# Antibody mutations at the ORF51 interface

The target is ORF51 from Nitrosopumilaceae spindle-shaped virus.

Target sequence: MNLQEIENCIIAVKPTMKEEFQAHFLRAICESENFEDSKPNIQKRMMELYPTKIGYNWASCPVWKAVLNKQCPSKEKLFSFDKKTKVYKMNNDEPITEAQREKLIGLVRDLLK

Starting antibody Fv, numbered sequentially along each chain: VH: EVQLVQSGAEVKKPGASVKVSCKASGYTITYYDMYWVRQAPGQGLEWIGEIYLRYDYINFNEKFKSRATLTVDTSTSTAYLELSSLRSEDTAVYYCARGNGGKYWGQGTLVTVSS VL: DIQMTQSPSSLSASVGDRVTITCKASQNIDDDLAWFQQKPGKAPKGLIRSADSLKSGVPSRFSGSGSGTDFTLTISSLQPEDFATYYCQQSDSDEDTFGQGTKVEIK

Structure prediction before any mutation:
């Protein structure tokens, strides 16, 4: 996916009380070094970012991945899971700069307003 | 723009070695795995192996494991395939490809092994 | 080691035809299946990943389906630029295996 497609996917997320964990998952991935991380690290980051939320240790990364992929208007999936490395990865075709990362984090924060 | 540019065609004798280079530009080479694939004349695609330095992951098709070496030089952003003990059946076009859906491929390197 | 078997190995079709190519894995590979297109003298091009996820820039007449062991690539209305060889590839195991290919030729 190119950057504009990724931005459109984030904007298309429907922020309800039940979608809150999806926004937390998105934020954790956007803060990871290469927009990828393992389930334990994602859960840890979500708890650090949103310490008043509970249930992250039972977090259904496969479910959040699946729902976010379905909400994305692109035919290409926003996230994949690599069975070899055990990481969830955002499917960016091009490198994402630090300025672009901050823009994506801003879009994710807007989902919770 | 992401690009993969491979080294030029090579002619080798049986028993020699070949080292094919794949220079990556437009991204940080360690952030994606690099696949190596070959295609003998008139035949299908054959996966050789992959290297993903970020995860210290290197793996080979068992057929090539004893003869193939995959490396990446991060300072030059270049991946390498070395294949030793060449045989005539190793005559093929050799491709590098970046992971994440196979969007970016090198142009191919023809290696001809003949006596 | 996982074996990938494509059917048919070749087919002849006319522009506008619906083309269906199948790929069968020797064991369950979930949805870890990709489809590639290759034209003569050119590098392969990724079409579909994760069984049904169409790559950006690939025409919508291409679609993929299946999970487990049985997978299908469909071209809903064949175009002149679609005459090529198509390969499936599994990435479920440590060895990424290609099918033997399906050549789509003009009738």
């Amino acid at each position: 996916m190119n950057l504009q497609e990724i931005e459109n996917c984030i904007i298309a997320v429907k922020p309800t009380m039940k979608e809150e964990f999806q926004a937390h998952f998105l934020r954790a991935i956007c803060e990871s070094e290469n927009f990828e991380d393992s389930k334990p690290n994602i859960q840890k980051r979500m708890m650090e970012l949103y310490p008043t939320k509970i249930g992250y240790n039972w977090a259904s990364c496969p479910v959040w991945k699946a729902v976010l992929n379905k909400q994305c208007p692109s035919k290409e999936k926003l996230f994949s899971f690599d069975k070899k490395t055990k990481v969830y990865k955002m499917n960016n075709d091009e490198p994402i700069t630090e300025a672009q990362r901050e823009k994506l984090i801003g879009l994710v924060r807007d989902l919770l307003k | 723009e992401v690009q993969l540019v491979q080294s030029g065609a090579e002619v080798k004798k049986p028993g020699a070695s070949v080292k094919v280079s794949c220079k990556a530009s437009g991204y940080t080479i360690t952030y994606y795995d690099m696949y190596w694939v070959r295609q003998a004349p008139g035949q299908g695609l054959e996966w050789i192996g992959e290297i993903y330095l970020r995860y210290d992951y290197i793996n080979f098709n068992e057929k090539f494991k004893s003869r193939a070496t995959l490396t990446v030089d991060t300072s030059t952003s270049t991946a390498y395939l070395e294949l030793s003990s060449l045989r005539s059946e190793d005559t093929a076009v050799y491709y590098c490809a970046r992971g994440n859906g196979g969007k970016y491929w090198g142009q191919g390197t023809l290696v001809t092994v003949s006596s | 080691d996982i074996q990938m078997t494509q059917s048919p190995s070749s087919l002849s079709a006319s522009v506008g035809d619906r083309v269906t190519i199948t790929c069968k894995a020797s064991q369950n590979i979930d949805d870890d299946l990709a489809w590639f297109q290759q034209k003569p003298g050119k590098a392969p091009k990724g079409l579909i990943r994760s069984a049904d996820s169409l790559k950006s820039g690939v025409p919508s007449r291409f679609s993929g389906s299946g999970s487990g062991t049985d997978f299908t690539l469909t071209i809903s209305s064949l175009q002149p630029e679609d005459f090529a060889t198509y390969y499936c590839q599994q990435s479920d195991s440590d060895e990424d295996t290609f099918g033997q290919g399906t050549k789509v030729e003009i009738k």

All structures and binding outcomes here are computed predictions, with no measurements behind them.

## 1. Light-chain S56G

What does trimming this CDR-L2 serine to glycine do?

Result: Predicted binding is about the same, so the starting antibody remains the working design. The glycine backbone hydrogen-bonds to target E76, but the starting antibody has no reliable placement for comparison.

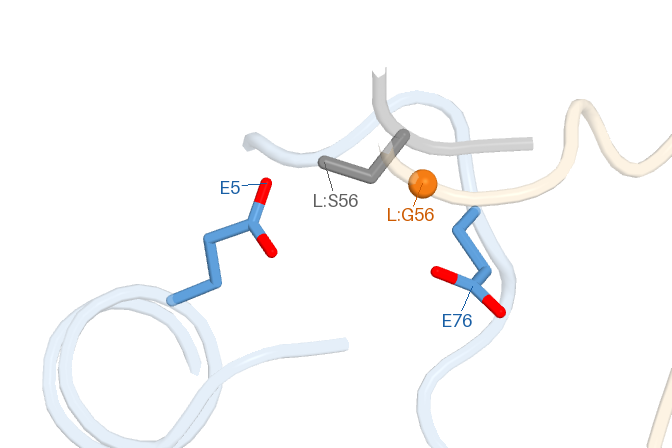
Light-chain S56G beside target E5 and E76, with old side chains gray, new ones orange and target residues blue. The close-ups each come from a single predicted structure, whose polar contacts are dashed; the text counts only contacts that most of the models share.

## 2. Heavy-chain Y31R

How does arginine compare with tyrosine in CDR-H1?

Result: The candidate is expected to be a weaker binder and is dropped. A flexible, positive side chain replaces an aromatic ring, but neither antibody is placed reliably enough for contacts to explain the decline.

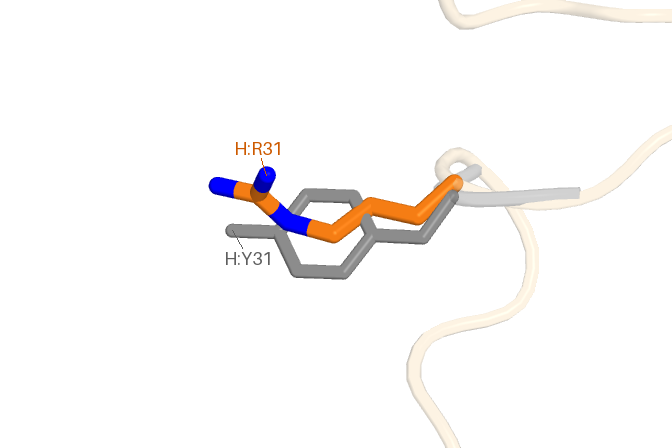
Heavy-chain Y31R, with the old binder overlaid on the new pose and no target residue near enough to draw.

## 3. Heavy-chain Y31H

What about histidine at the same position?

Result: A stronger binder is expected, and this becomes the working design. The antibody now has a defined placement, with heavy-chain H31 resting against target N34 and hydrogen-bonding to it through the backbone. A compact polar ring may suit this spot better than the larger tyrosine or arginine.

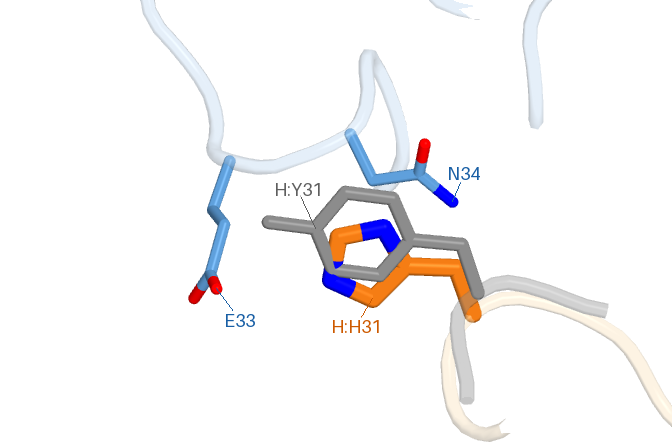
Heavy-chain Y31H beside target E33 and N34.

## 4. Light-chain S53G

What follows from removing this CDR-L2 side chain?

Result: The candidate is expected to bind more strongly, and the mutation is kept. Serine lay against target K77 and hydrogen-bonded to its backbone, whereas glycine only grazes target K75, E76 and K77. Those losses do not explain the gain, though glycine's flexibility might help the loop settle.

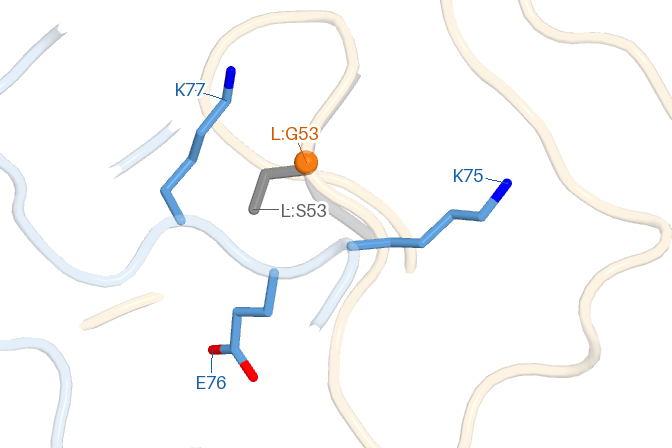
Light-chain S53G near target K75, E76 and K77.

## 5. Heavy-chain Y32P

How does proline fare in CDR-H1?

Result: A far weaker binder is expected, so tyrosine stays. Its ring packed against target K89, and it hydrogen-bonded to the backbone of target N92. With proline, the antibody's placement becomes uncertain, perhaps because proline cannot reproduce those contacts and also constrains the loop.

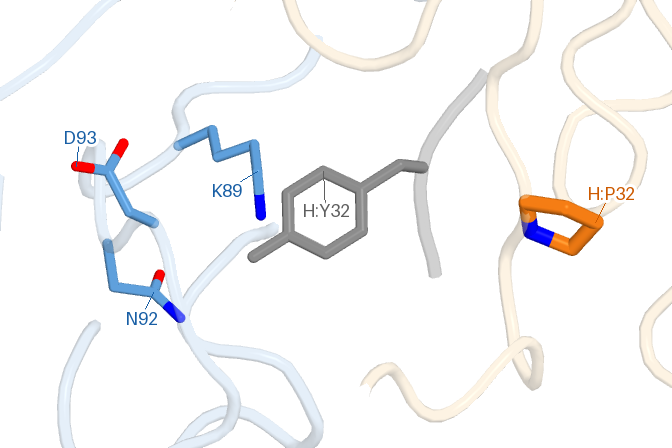
Heavy-chain Y32P overlaid on the earlier pose, with target K89, N92 and D93.

## 6. Heavy-chain H31F + Y32F and light-chain S53 restored

What happens when heavy-chain H31F + Y32F accompanies light-chain G53S?

Result: This combination is expected to be a weaker binder and is set aside. Heavy-chain F31 contacts target E33 and N34, keeping the backbone hydrogen bond to N34 but losing histidine's side-chain bond. Heavy-chain F32 loses tyrosine's packing and hydrogen bond, only brushing target N34 and N92. Light-chain S53 lies against target E76. The missing polar groups may matter, but a favorable mutation is also reversed, so no single cause stands out.

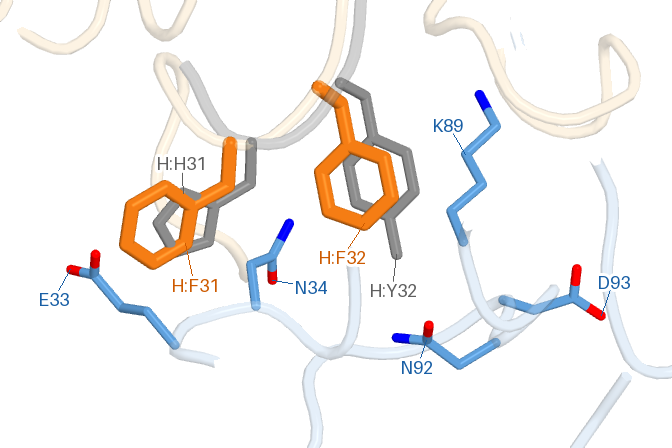
Heavy-chain H31F + Y32F with target E33, N34, K89, N92 and D93.

## 7. Heavy-chain Y104R

What does a positive charge do at this CDR-H3 position?

Result: Binding is predicted to weaken, and the working design is unchanged. Both residues only skim target D93 and E94. Arginine forms no salt bridge despite these acidic neighbors, and the contacts leave the decline unexplained.

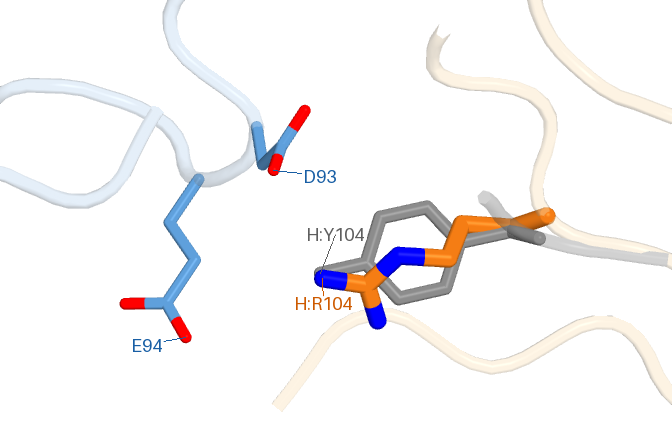
Heavy-chain Y104R near target D93 and E94.

## 8. Light-chain S91T

Does an extra methyl group in CDR-L3 change anything?

Result: Expected binding stays about level, and serine is retained. Either residue makes only glancing contact with target K84, so the methyl probably has little to engage.

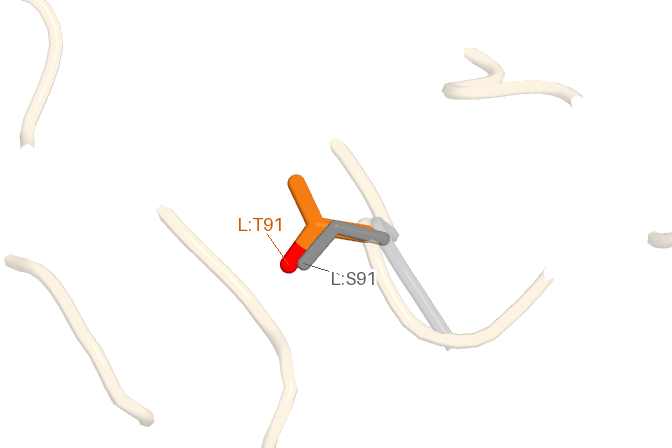
Light-chain S91T, with no target residue near enough to draw.

## 9. Heavy-chain Y52L

How does leucine compare with this CDR-H2 tyrosine?

Result: The candidate is expected to be a much weaker binder and is discarded. Tyrosine hydrogen-bonded to target E36 and rested against target T85, while the leucine variant has no dependable placement. The ring's shape, its hydroxyl or both appear important.

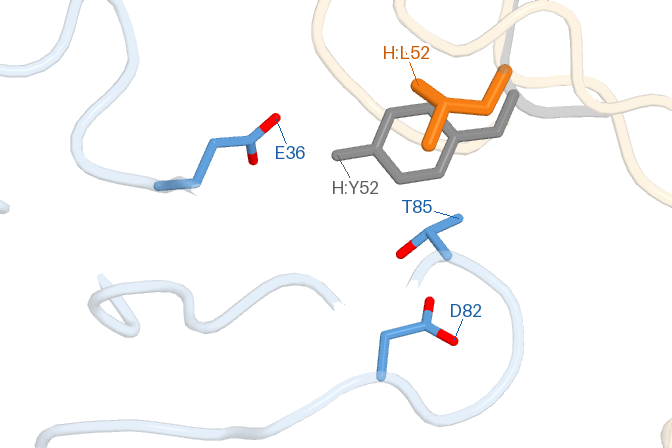
Heavy-chain Y52L with target E36, D82 and T85.

## 10. Heavy-chain Y27F + Y104Q and light-chain D94F

What comes of changing CDR-H1, CDR-H3 and CDR-L3 together?

Result: Predicted binding falls sharply, and none of the mutations is kept. Previously, heavy-chain Y27 packed against target P95, heavy-chain Y104 grazed target D93 and E94, and light-chain D94 grazed target K84. The candidate cannot be placed with confidence, and the loss cannot be assigned to one mutation.

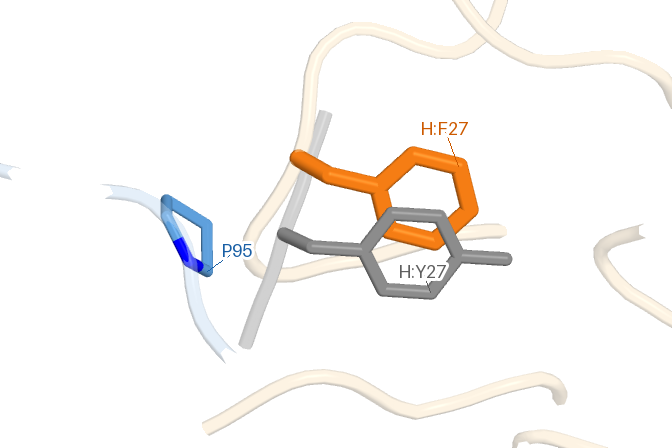
Heavy-chain Y27F beside target P95.

## 11. Heavy-chain G26V + Y55N + Y57G

What if CDR-H1 gains a valine while two CDR-H2 tyrosines shrink?

Result: A far weaker binder is expected, so the working design stands. Heavy-chain G26 had only brushed target P95. Heavy-chain Y55 had hydrogen-bonded to target E36 and covered E36, T85 and V87, while heavy-chain Y57 lay against target K84. No reliable placement remains. Removing both rings plausibly costs packing, although valine could also strain its loop.

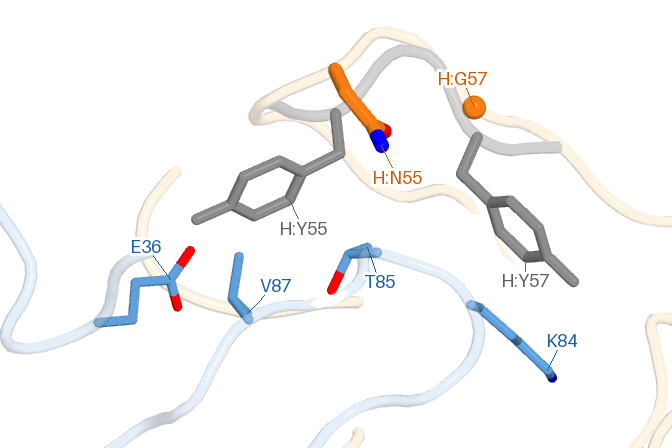
Heavy-chain Y55N + Y57G with target E36, K84, T85 and V87.

## 12. Heavy-chain Y55L

What happens when this tyrosine alone becomes leucine?

Result: The candidate is expected to bind about equally well and is not adopted. Leucine keeps the packing against target T85 and V87 but loses the contacts with target E36. Elsewhere, heavy-chain H31 and R54 gain hydrogen bonds to target E33, and R54 meets target E36, while heavy-chain E50 and Y52 lose packing. These shifts may offset one another.

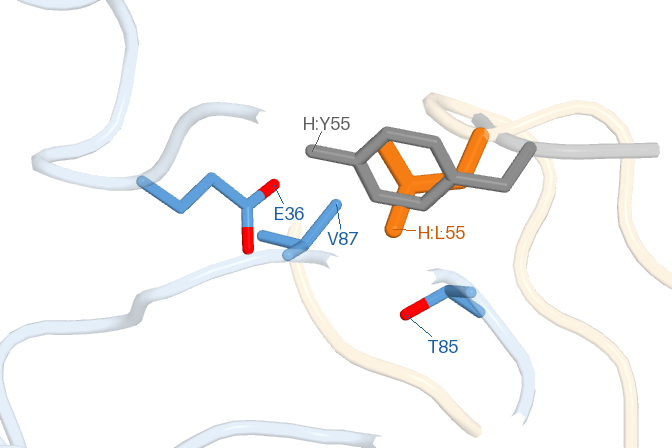
Heavy-chain Y55L beside target E36, T85 and V87.

## 13. Heavy-chain G26W + D33N + Y57F

How do these CDR-H1 and CDR-H2 mutations fare together?

Result: The candidate is expected to be a stronger binder, and all three carry forward. Heavy-chain D33 sat near the similarly negative target D82, whereas neutral asparagine makes no steady contact and may relieve repulsion. Heavy-chain F57 preserves the packing against target K84, and heavy-chain W26, like glycine, hardly reaches target P95. Heavy-chain V2 also gains packing and a backbone hydrogen bond with target E94. Charge relief is a plausible explanation, but no mutation is tested alone.

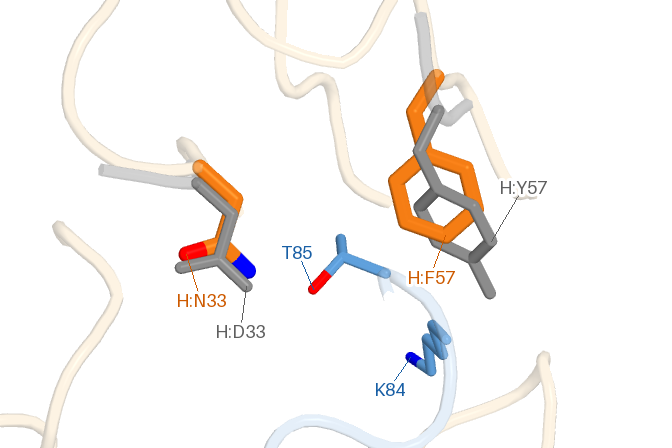
Heavy-chain Y57F + D33N with target K84 and T85.

## 14. Light-chain K55A

What does shortening this CDR-L2 lysine to alanine do?

Result: Stronger binding is predicted, and alanine joins the working design. Lysine packed against target E76 and formed salt bridges with target E76 and D93, while alanine only grazes E76. Light-chain L54 also loses a backbone hydrogen bond to target E76, and heavy-chain R54 gains packing against target E36. The contacts do not readily explain the gain, though salt bridges do not always repay the cost of stripping water from their charges.

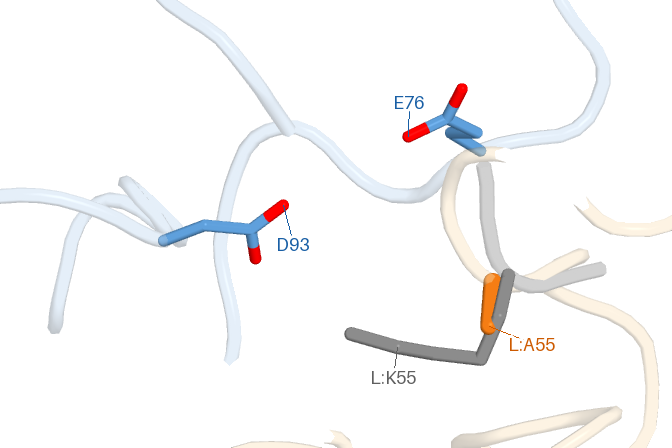
Light-chain K55A near target E76 and D93.

## 15. Light-chain R49H

How does histidine compare with this framework arginine?

Result: A comparable binder is expected, and arginine stays. Its packing and hydrogen bond with target N91 give way to histidine packing against target K77, and heavy-chain Y32 loses its bond to the backbone of target N92. The new contact may compensate, or the lost ones may contribute little.

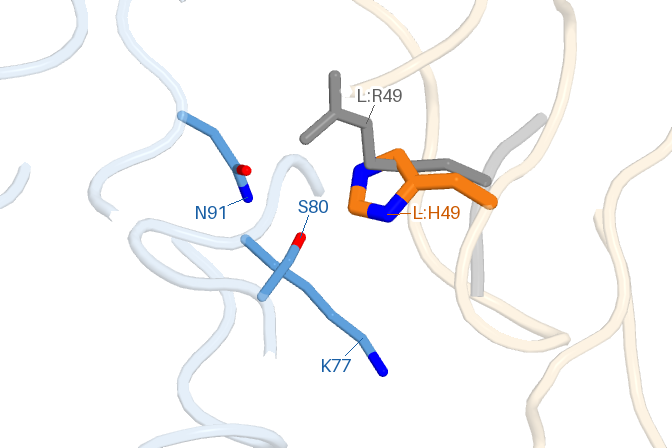
Light-chain R49H with target K77, S80 and N91.

## 16. Heavy-chain Y55F

What is the effect of removing just this tyrosine's hydroxyl?

Result: Predicted binding is essentially unchanged, so the mutation is not kept. Phenylalanine still lies against target E36 and V87 but loses the E36 hydrogen bond and T85 contact. Among other shifts, heavy-chain Y52 gains a hydrogen bond to target E36, and heavy-chain V2 leaves target E94. Together with the leucine candidate, this suggests that nonpolar bulk matters more here than the hydroxyl.

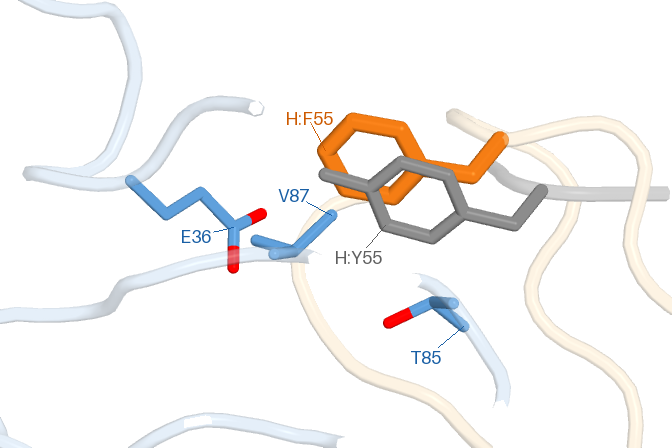
Heavy-chain Y55F beside target E36, T85 and V87.

## The final design

Candidate 14 is the best overall, carrying heavy-chain G26W + Y31H + D33N + Y57F and light-chain S53G + K55A. It is expected to be a far stronger binder than the starting antibody, and its interface is modelled with moderate confidence.

Final sequence: VH: EVQLVQSGAEVKKPGASVKVSCKASWYTITHYNMYWVRQAPGQGLEWIGEIYLRYDFINFNEKFKSRATLTVDTSTSTAYLELSSLRSEDTAVYYCARGNGGKYWGQGTLVTVSS VL: DIQMTQSPSSLSASVGDRVTITCKASQNIDDDLAWFQQKPGKAPKGLIRSADGLASGVPSRFSGSGSGTDFTLTISSLQPEDFATYYCQQSDSDEDTFGQGTKVEIK

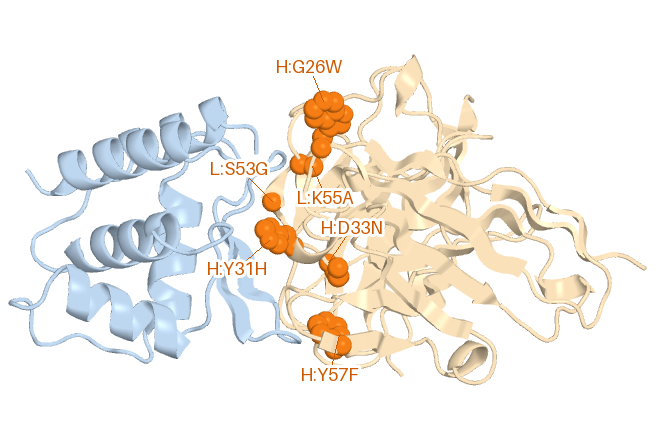
The final complex, with the target pale blue, the binder pale orange and side chains that differ from the start as orange spheres.

## What this target wants from a binder

On the heavy chain, the predictions favor histidine at 31 against target N34, and tyrosines at 32 and 52 against target K89 and T85. Heavy-chain 55 accepts tyrosine, phenylalanine or leucine near target V87, and heavy-chain 57 keeps an aromatic ring against target K84. A neutral heavy-chain 33 appears preferable, though that evidence comes from a combination. Small residues are favored at light-chain 53 and 55.

Complementary charges also line the modelled interface, although these are not tested by mutation. Light-chain D30, D32 and D92 pair with target K83, heavy-chain E50 and light-chain D96 with target K84, and light-chain D52 with target K77. Heavy-chain R54 meets target E33 and E36, and heavy-chain K103 meets target D93.

The predictions disfavor arginine at heavy-chain 31 or 104, proline at heavy-chain 32, leucine at heavy-chain 52 and, less certainly, shrinking heavy-chain 55 and 57 together.